# Reshaping an antibody against a PilZ domain

A tryptophan in a strand of the target, a PilZ domain-containing protein from Nitrospirota, offers an antibody Fv both a broad ring and backbone hydrogen bonds. Every structure and binding effect here is inferred by computation; none has been observed.

Target: MERRYSERIKTGYKTEILYGNDTYTGVVENISASGVNVLTDELAPGFRFRPDDPIELKFQSRTEETVLLKCTIMWTTTIPPQNVRHRIGMEIIDQPWEKFKIL

Starting Fv: VH: EVQLVESGGGVVQPGGSLRLSCAASGFTFSSYLMHWVRQAPGKGLEWVSVISPKSGRKYYADSVKGRFSISRDDSKNSLYLQMNSLRTEDTALYYCAKLLIGYVDDDDDDDYDTDVWGQGTTVTVSS VL: QSVLTQPPSASGTPGQRVTISCSGSSSDIDGLDVNWYQQLPGTAPKLLIYSDSERPSGVPDRFSGSKSGTSASLAISGLQSEDEADYYCAAIGWTASTVFGGGTKLTVL

A model of the two together, with the target as the first chain:
């Protein structure tokens, strides 16, 4: 399997979301060599992610390798009408090309 | 009243420089990503640049990368665009904008369900 | 390198429904949030639709957005003369970088 640096791929990897001292869950919606979008499972009402905070994703690749992405939150939104699921745009800040190649 | 007001546009020769400013009021400027978007005469919208609020991460369109520099001063509620090595294709109306792109502010529902644009400032690059 | 393609023009008569398309690659549309903007003549753009299909406060429900695969669509039902404007789709990257479509001039006949 070979990736191109400019490529963005739609995925469905289930992921752990490590934020602050807590772990949440969600799905990696798409990913490239530099960034990633995640949709969370339902979280507590009023919960918020903050732009510029560090955040990490942990999931298994298609080859069953554990992938850890260290990221910075760039933007987030909630999904109407309940506003308990969050979509998060993130920049990957550690070895983004090396991590992307194995997905 | 939420407002963005751009200034600093003008006429310059190719290769020249200009610095655009944008004054913000009526919202917590330091909490938001801020953008520059331009529109050449008779043409569509072209995104130019964004700067993040806390860490000041900066991103640029390929067409301006290496020539333009975005910055912000949260103490003055101000956004800036330094434009160097200007080309005739940089001729446009330049908007300062707070785009609604998924940022959630925890103090005011009205702030996070719409965007804010200024009136724009005109940059003309001609010899 | 990303390109969002819109028809350069669209038209309709008052009361009718008009649909404006926005297409790109899966890396440009699918999995990214799509916004729509209205630009009335001589004015700044105004957000019309965000997150593919959500309306900000003050936008009437005759404006609707949808996304399927590599295509997004803005529908305007009950067309009114004041809807005559330019319409832009935009795809929002995870770094908040934004790609605008080329724009569609809507004429109300």
């Amino acid at each position: 399997m070979e990736r191109r640096y400019s490529e963005r791929i739609k995925t469905g990897y289930k992921t752990e979301i490590l934020y602050g001292n807590d772990t949440y869950t969600g799905v990696v919606e798409n990913i490239s060599a530099s960034g990633v979008n995640v949709l969370t499972d339902e979280l507590a009402p009023g919960f918020r992610f903050r732009p510029d905070d560090p955040i990490e994703l942990k999931f298994q690749s298609r080859t069953e390798e554990t992938v850890l992405l260290k990221c910075t939150i760039m933007w987030t939104t909630t999904i109407p009408p309940q506003n308990v699921r969050h979509r998060i745009g993130m920049e990957i800040i550690d070895q983004p090309w090396e991590k992307f190649k194995i997905l | 009243e939420v407002q963005l007001v751009e200034s600093g546009g003008g006429v310059v020769q190719p290769g020249g420089s200009l610095r655009l400013s944008c004054a913000a009021s009526g919202f917590t400027f330091s909490s938001y990503l801020m953008h520059w978007v331009r529109q050449a005469p008779g043409k569509g919208l072209e995104w130019v640049s964004v700067i993040s609020p806390k860490s000041g991460r900066k991103y640029y369109a390929d067409s301006v990368k290496g020539r333009f520099s975005i910055s912000r001063d949260d103490s003055k509620n101000s956004l800036y665009l330094q434009m160097n090595s200007l080309r005739t294709e940089d001729t446009a109306l330049y908007y300062c904008a707070k785009l609604l792109i998924g940022y959630v502010d925890d103090d005011d529902d009205d702030d996070y369900d719409t965007d804010v644009w200024g009136q724009g400032t005109t940059v003309t690059v001609s010899s | 390198q990303s390109v969002l393609t819109q028809p350069p023009s669209a038209s309709g008569t008052p009361g009718q429904r008009v649909t404006i398309s926005c297409s790109g690659s899966s890396s440009d549309i699918d999995g990214l949030d799509v916004n729509w903007y209205q630009q009335l003549p001589g004015t700044a753009p105004k957000l019309l639709i965000y997150s593919d299909s959500e309306r900000p406060s003050g936008v009437p429900d005759r404006f609707s957005g949808s996304k399927s695969g590599t295509s997004a669509s803005l529908a305007i039902s009950g067309l009114q003369s004041e809807d005559e404007a330019d319409y832009y789709c935009a795809a929002i990257g995870w770094t908040a970088s934004t790609v605008f479509g080329g724009g569609t001039k809507l004429t109300v006949l």

Numbering is sequential along each chain. Binder residues are marked VH or VL; unmarked residues, such as that tryptophan, W75, are the target's. Each candidate is compared with the working design, the best so far.

## VL L32→F and VL E54→D

VL L32 in CDR-L1 rests against R8, and VL E54 in CDR-L2 against P80. Enlarging the first and shortening the second is predicted to destabilize the complex. No reliable pose emerges, so the cause stays open.

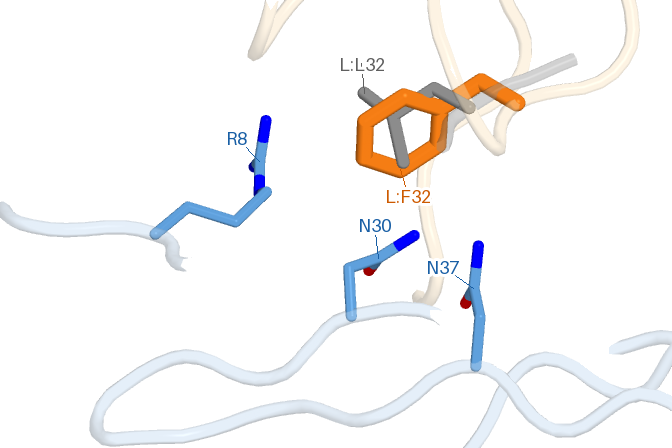
VL L32→F near R8, N30 and N37, with the old side chain gray, the new one orange and target residues blue. Each close-up shows one of several predicted models, with close polar atoms joined by dashes; the discussion ignores those that don't recur across predictions.

## VL S51→Y and VL A96→S

VL S51 grazes T77, while VL A96 in CDR-L3 brushes W75. The candidate is predicted to bind worse. Tyrosine might crowd the site, but the pose is too uncertain to tell.

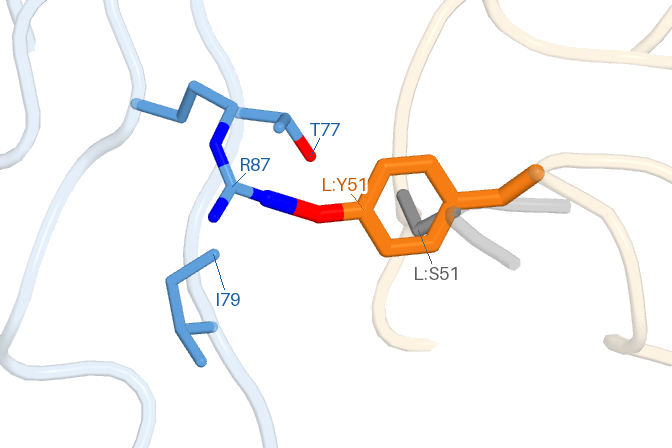
VL S51→Y near T77, I79 and R87.

## VH K54→N and VH V104→P

VH K54 in CDR-H2 leans on D52 and forms a salt bridge with D53. VH V104 in CDR-H3 skims R48, T76 and T78. A weaker binder is expected. Losing the charge pair may matter, though no dependable pose supports this.

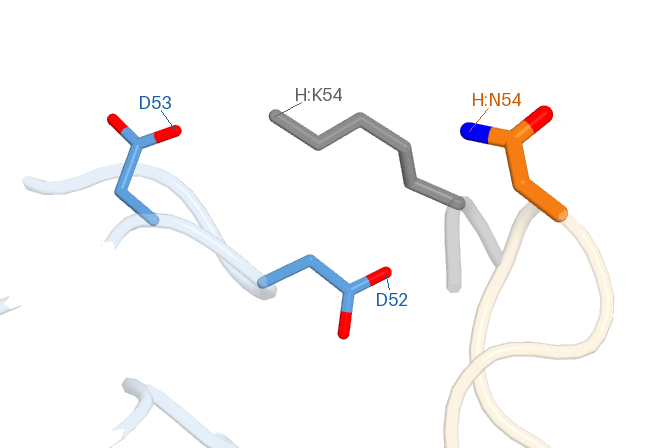
VH K54→N laid onto the earlier pose, beside D52 and D53.

## VH R57→N and VH Y103→F

VH R57 hydrogen-bonds to T72, contacts M74 and pairs with E91. VH Y103 lies against P51 and bonds backbone to backbone with T76. These swaps are predicted to destabilize the complex. The pose is unresolved, but asparagine lacks the charge to pair with E91.

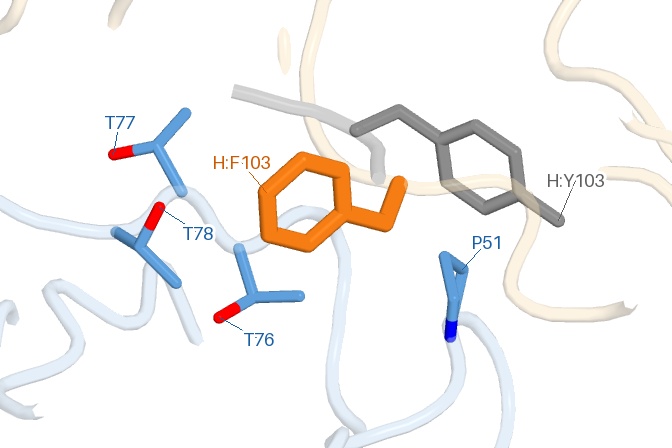
VH Y103→F near P51, T76, T77 and T78.

## VL D33→P and VL E54→Q

VL D33 touches W75 and forms a salt bridge with R87; VL E54 meets P80. This candidate is predicted to bind better and becomes the working design.

The proline gives up the bridge but stays against W75. The glutamine keeps P80 and adds hydrogen bonds to T77 and the T78 backbone. Those bonds, or a stiffer CDR-L1, may outweigh the lost charge pair.

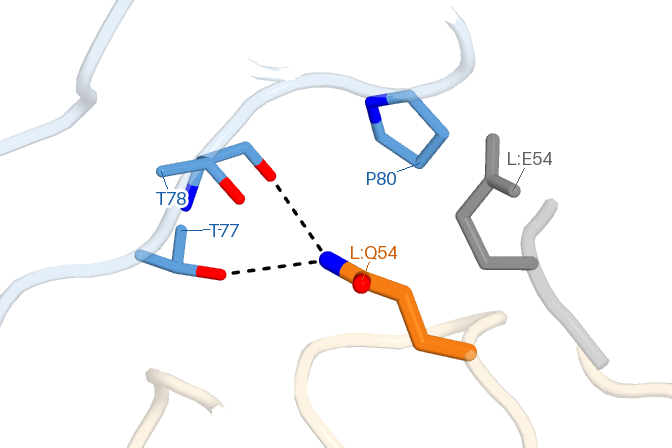
VL E54→Q near T77, T78 and P80.

## VH R57→K and VL T95→N

VH R57 now bridges D52 and E91 and rests on T72, while VL T95 grazes M74. The swaps are predicted to stabilize the complex, and both are kept.

Lysine preserves the E91 bridge, and asparagine lightly meets M74 and W75. Elsewhere, VL S27 gains hydrogen bonds and VL D28 pairs with R8, though VH Y59 loses its bond to E91. The benefit may come from this wider rearrangement.

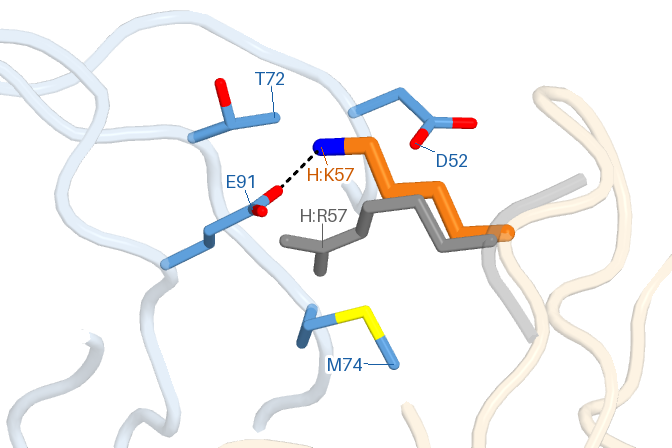
VH R57→K near D52, T72, M74 and E91, with the old binder laid onto the new pose.

## VH Y103→V and VL D30→E

VH Y103 spreads across R48 through P51 and bonds to the T76 backbone. VL D30 forms a salt bridge with K10. The result is expected to be a stronger binder and is carried forward.

Valine touches only T76, and glutamate meets K10 without the bridge. These losses do not explain the gain, although VH L100 newly settles against W75.

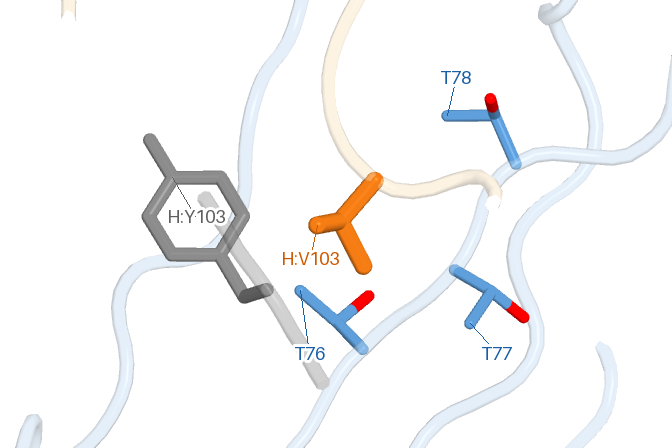
VH Y103→V near T76, T77 and T78, with the old binder laid onto the new pose.

## VH P53→V and VL G93→Y

VH P53 has no lasting target contact; the VL G93 backbone hydrogen-bonds to W75. Predicted to bind better, this candidate takes over as the working design.

Valine reaches P51, and tyrosine retains the backbone bond, while VL S27 lets go of R8 and I9. The new nonpolar contact plausibly helps, but the swaps cannot be separated.

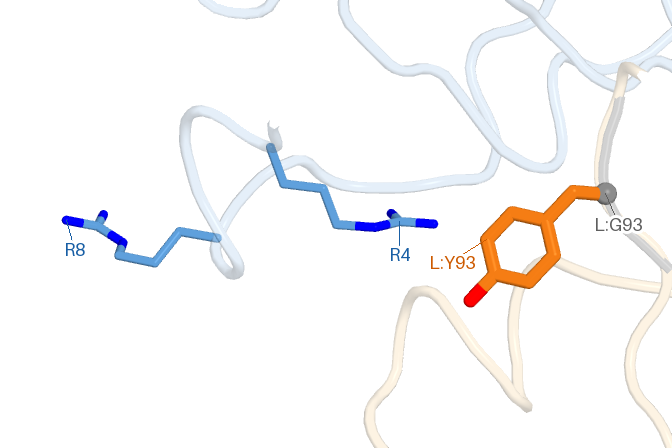
VL G93→Y near R4 and R8.

## VH V53→M and VH I101→L

VH V53 sits against P51, and VH I101 brushes T77. Predicted binding is about the same, so the working design stands. Methionine also covers P51 and leucine only skims T76 and T77, suggesting that these hydrophobic replacements do similar jobs.

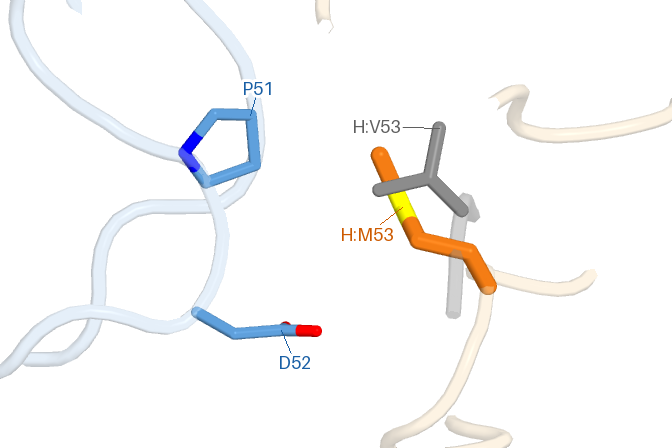
VH V53→M near P51 and D52.

## VH D105→R and VL Y50→L

VH D105 grazes R48, and the framework residue VL Y50 lies against P80. The candidate is expected to be a weaker binder and is set aside.

Arginine makes only glancing contacts with R48, T78 and N83, and leucine loses P80. Repulsion from R48 or the missing aromatic contact could be responsible, despite a new bridge between VL E30 and K10.

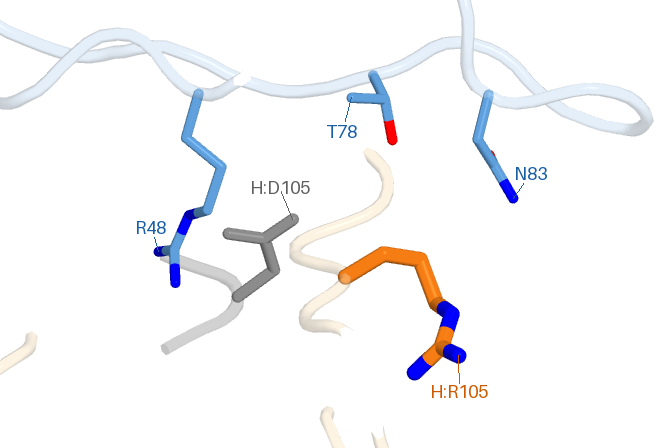
VH D105→R near R48, T78 and N83.

## VH K57→V and VL S97→L

VH K57 pairs with E91, while VL S97 just reaches M1. The swaps are predicted to destabilize the complex severely and are dropped. Neither new residue holds a target contact. The E91 bridge is the likelier loss to matter, since valine is short and uncharged.

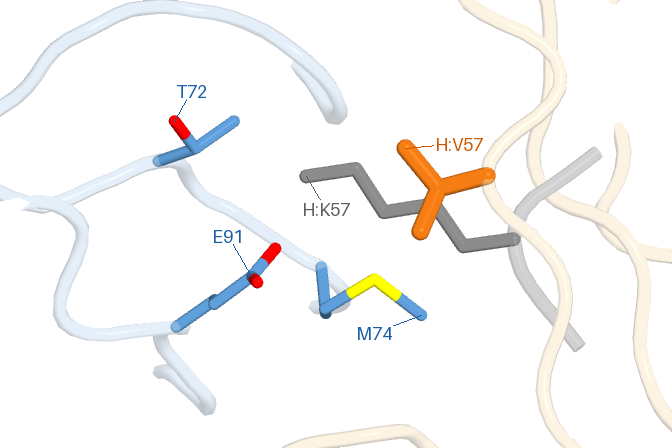
VH K57→V near T72, M74 and E91.

## VH V104→P and VL Q54→F

VH V104 has no persistent contact at this stage, and VL Q54 rests on P80. This pair is predicted to stabilize the complex and enters the working design.

Proline nestles against R48 and T76, its backbone bonding to R48, and VH G102 gains a bond to T78. Phenylalanine covers I79 and P80, nonpolar partners suited to its ring. The same proline appeared earlier in a candidate predicted to bind worse, so its companion swap or surroundings probably matter.

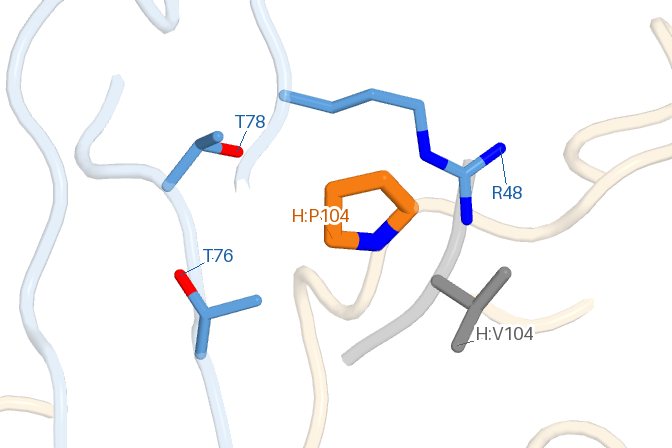
VH V104→P near R48, T76 and T78.

## VH D105→S and VL P33→V

VH D105 hydrogen-bonds to R48 through its backbone, and VL P33 contacts R87. Little change in binding is predicted, and neither swap is kept. Serine preserves the bond, which needs no particular side chain. Valine touches W75 and R87, apparently serving much as proline does.

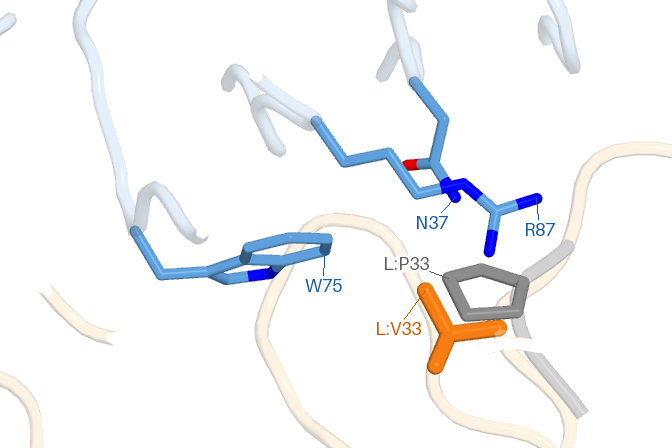
VL P33→V near N37, W75 and R87.

## VH D106→E and VL D28→V

VH D106 forms salt bridges with R48 and R50; VL D28 brushes R4. The candidate is expected to bind about equally well, leaving the working design unchanged. Glutamate keeps only the R48 bridge, and valine grazes N30. A new contact between VH P104 and T78 may offset the loss.

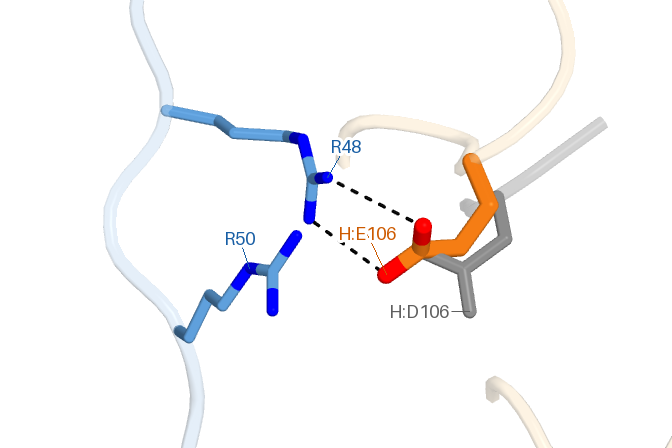
VH D106→E near R48 and R50.

## VH K54→Y and VH G102→Q

VH K54 now only skims P51 and D52, while the VH G102 backbone bonds to T78. Predicted stability hardly moves, and the swaps are not adopted.

Tyrosine settles on P51. Glutamine loses the T78 bonds and VH P104 loses its packing, but VH V103 gains R48 and T77. The changes seem to cancel.

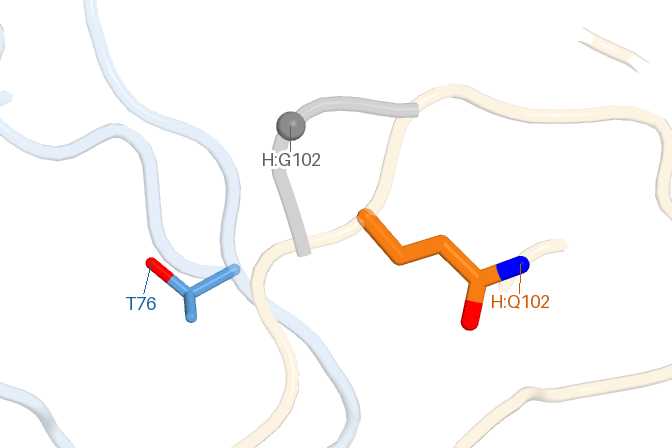
VH G102→Q near T76, with the old binder laid onto the new pose.

## VH L33→D and VL E30→M

VH L33 in CDR-H1 presses against W75, and the VL E30 backbone bonds to N30. A far weaker binder is expected, so the working design stays.

Both contacts vanish and the pose shifts, also pulling VH L100 from W75 and VH G102 from T78. Placing a charge where leucine covered the tryptophan is probably costly, though methionine may contribute.

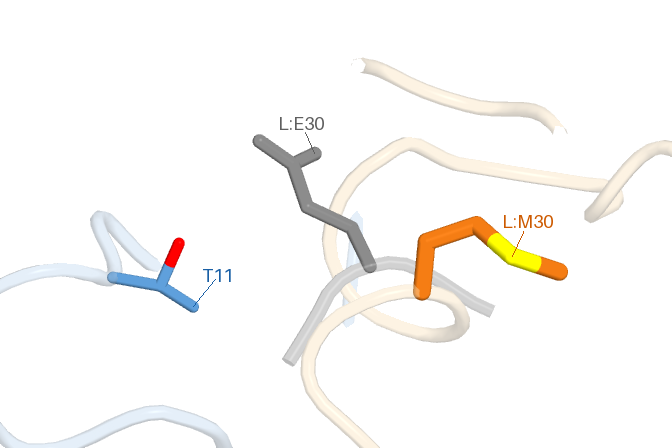
VL E30→M near T11.

## VH D106→E and VL I92→A

VH D106 bridges R48 and R50, and VL I92 lightly touches N37 and W75. This combination is predicted to bind worse and is discarded.

Glutamate now has no steady partner, alanine only grazes N37, and VH L100 and VH G102 lose their holds. Since the same glutamate was tolerated earlier, suspicion falls on the alanine, which may remove support near W75.

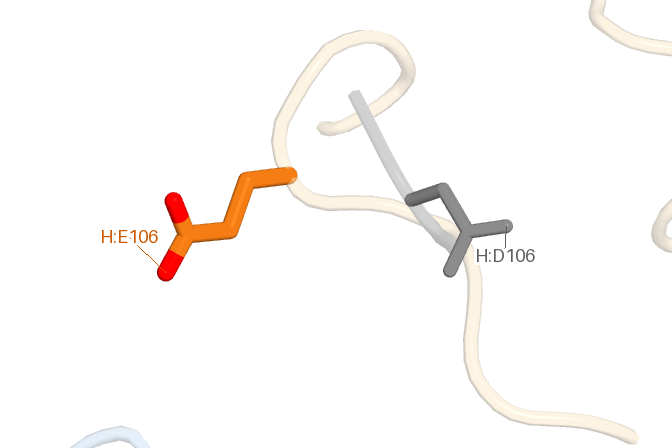
VH D106→E with the old binder laid onto the new pose and no target residue close enough to draw.

## VH K57→M and VL S27→G

VH K57 bonds to T72, lies along M74 and pairs with E91; VL S27 brushes N30. The swaps are predicted to destabilize the complex and are rejected.

Methionine keeps only M74, glycine skims R8 and N30, and VH L100 and VH G102 again disengage. A similar length without the charge appears insufficient at VH 57.

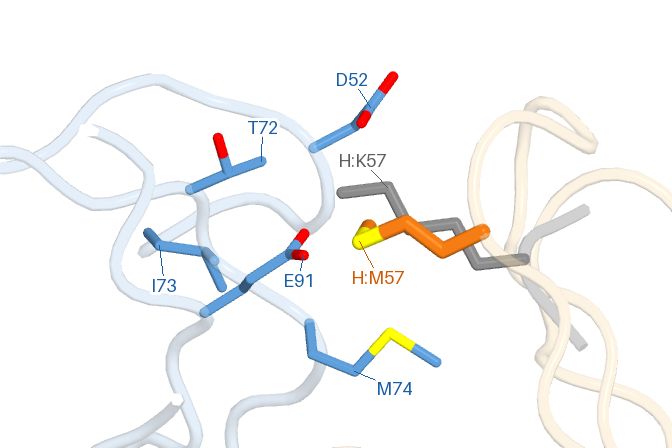
VH K57→M near D52, T72, I73, M74 and E91.

## What the target wants

The best design is the one completed by VH V104→P and VL Q54→F. It is predicted to bind far better than the start, with a confidently modelled interface. It carries VH V53, VH K57, VH V103 and VH P104, with VL E30, VL P33, VL F54, VL Y93 and VL N95.

Final Fv: VH: EVQLVESGGGVVQPGGSLRLSCAASGFTFSSYLMHWVRQAPGKGLEWVSVISVKSGKKYYADSVKGRFSISRDDSKNSLYLQMNSLRTEDTALYYCAKLLIGVPDDDDDDDYDTDVWGQGTTVTVSS VL: QSVLTQPPSASGTPGQRVTISCSGSSSDIEGLPVNWYQQLPGTAPKLLIYSDSFRPSGVPDRFSGSKSGTSASLAISGLQSEDEADYYCAAIYWNASTVFGGGTKLTVL

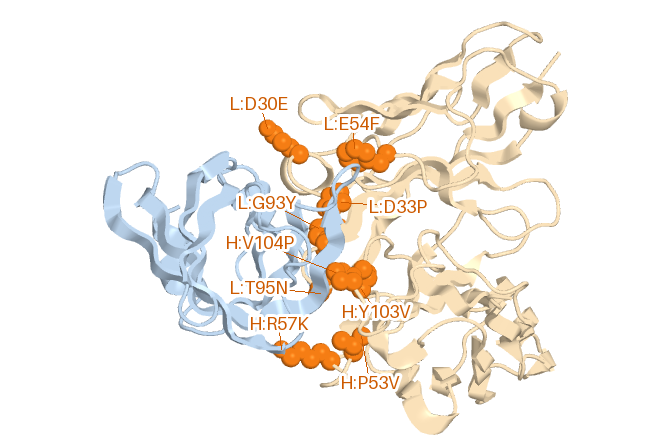
The final complex, with the target pale blue, the binder pale orange and side chains that differ from the start as orange spheres.

The predictions favor nonpolar cover for W75, supplied by VH L33 and VH L100, together with backbone hydrogen bonds from VL Y93 and VL W94. The large VL W94 ring also spans S34 through V36, M74, M90 and E91, although it is never varied here.

Around this center, they favor a positive side chain at VH 57 facing E91, an acid at VH 106 facing R48 and R50, and polar VL S51 and acidic VL D52 beside R87. Nonpolar patches suit matching partners: valine or methionine at VH 53 for P51, and aromatic rings at VL 50 and VL 54 for the I79–P80 patch. Compact proline or valine fits VL 33, while VH G102, VH P104 and VH D105 attach CDR-H3 through backbone bonds.

The predictions disfavor a neutral residue at VH 57, an acid at VH 33, arginine at VH 105, and smaller side chains at VL 50 or VL 92. Because the swaps come in pairs, each of these preferences remains an inference.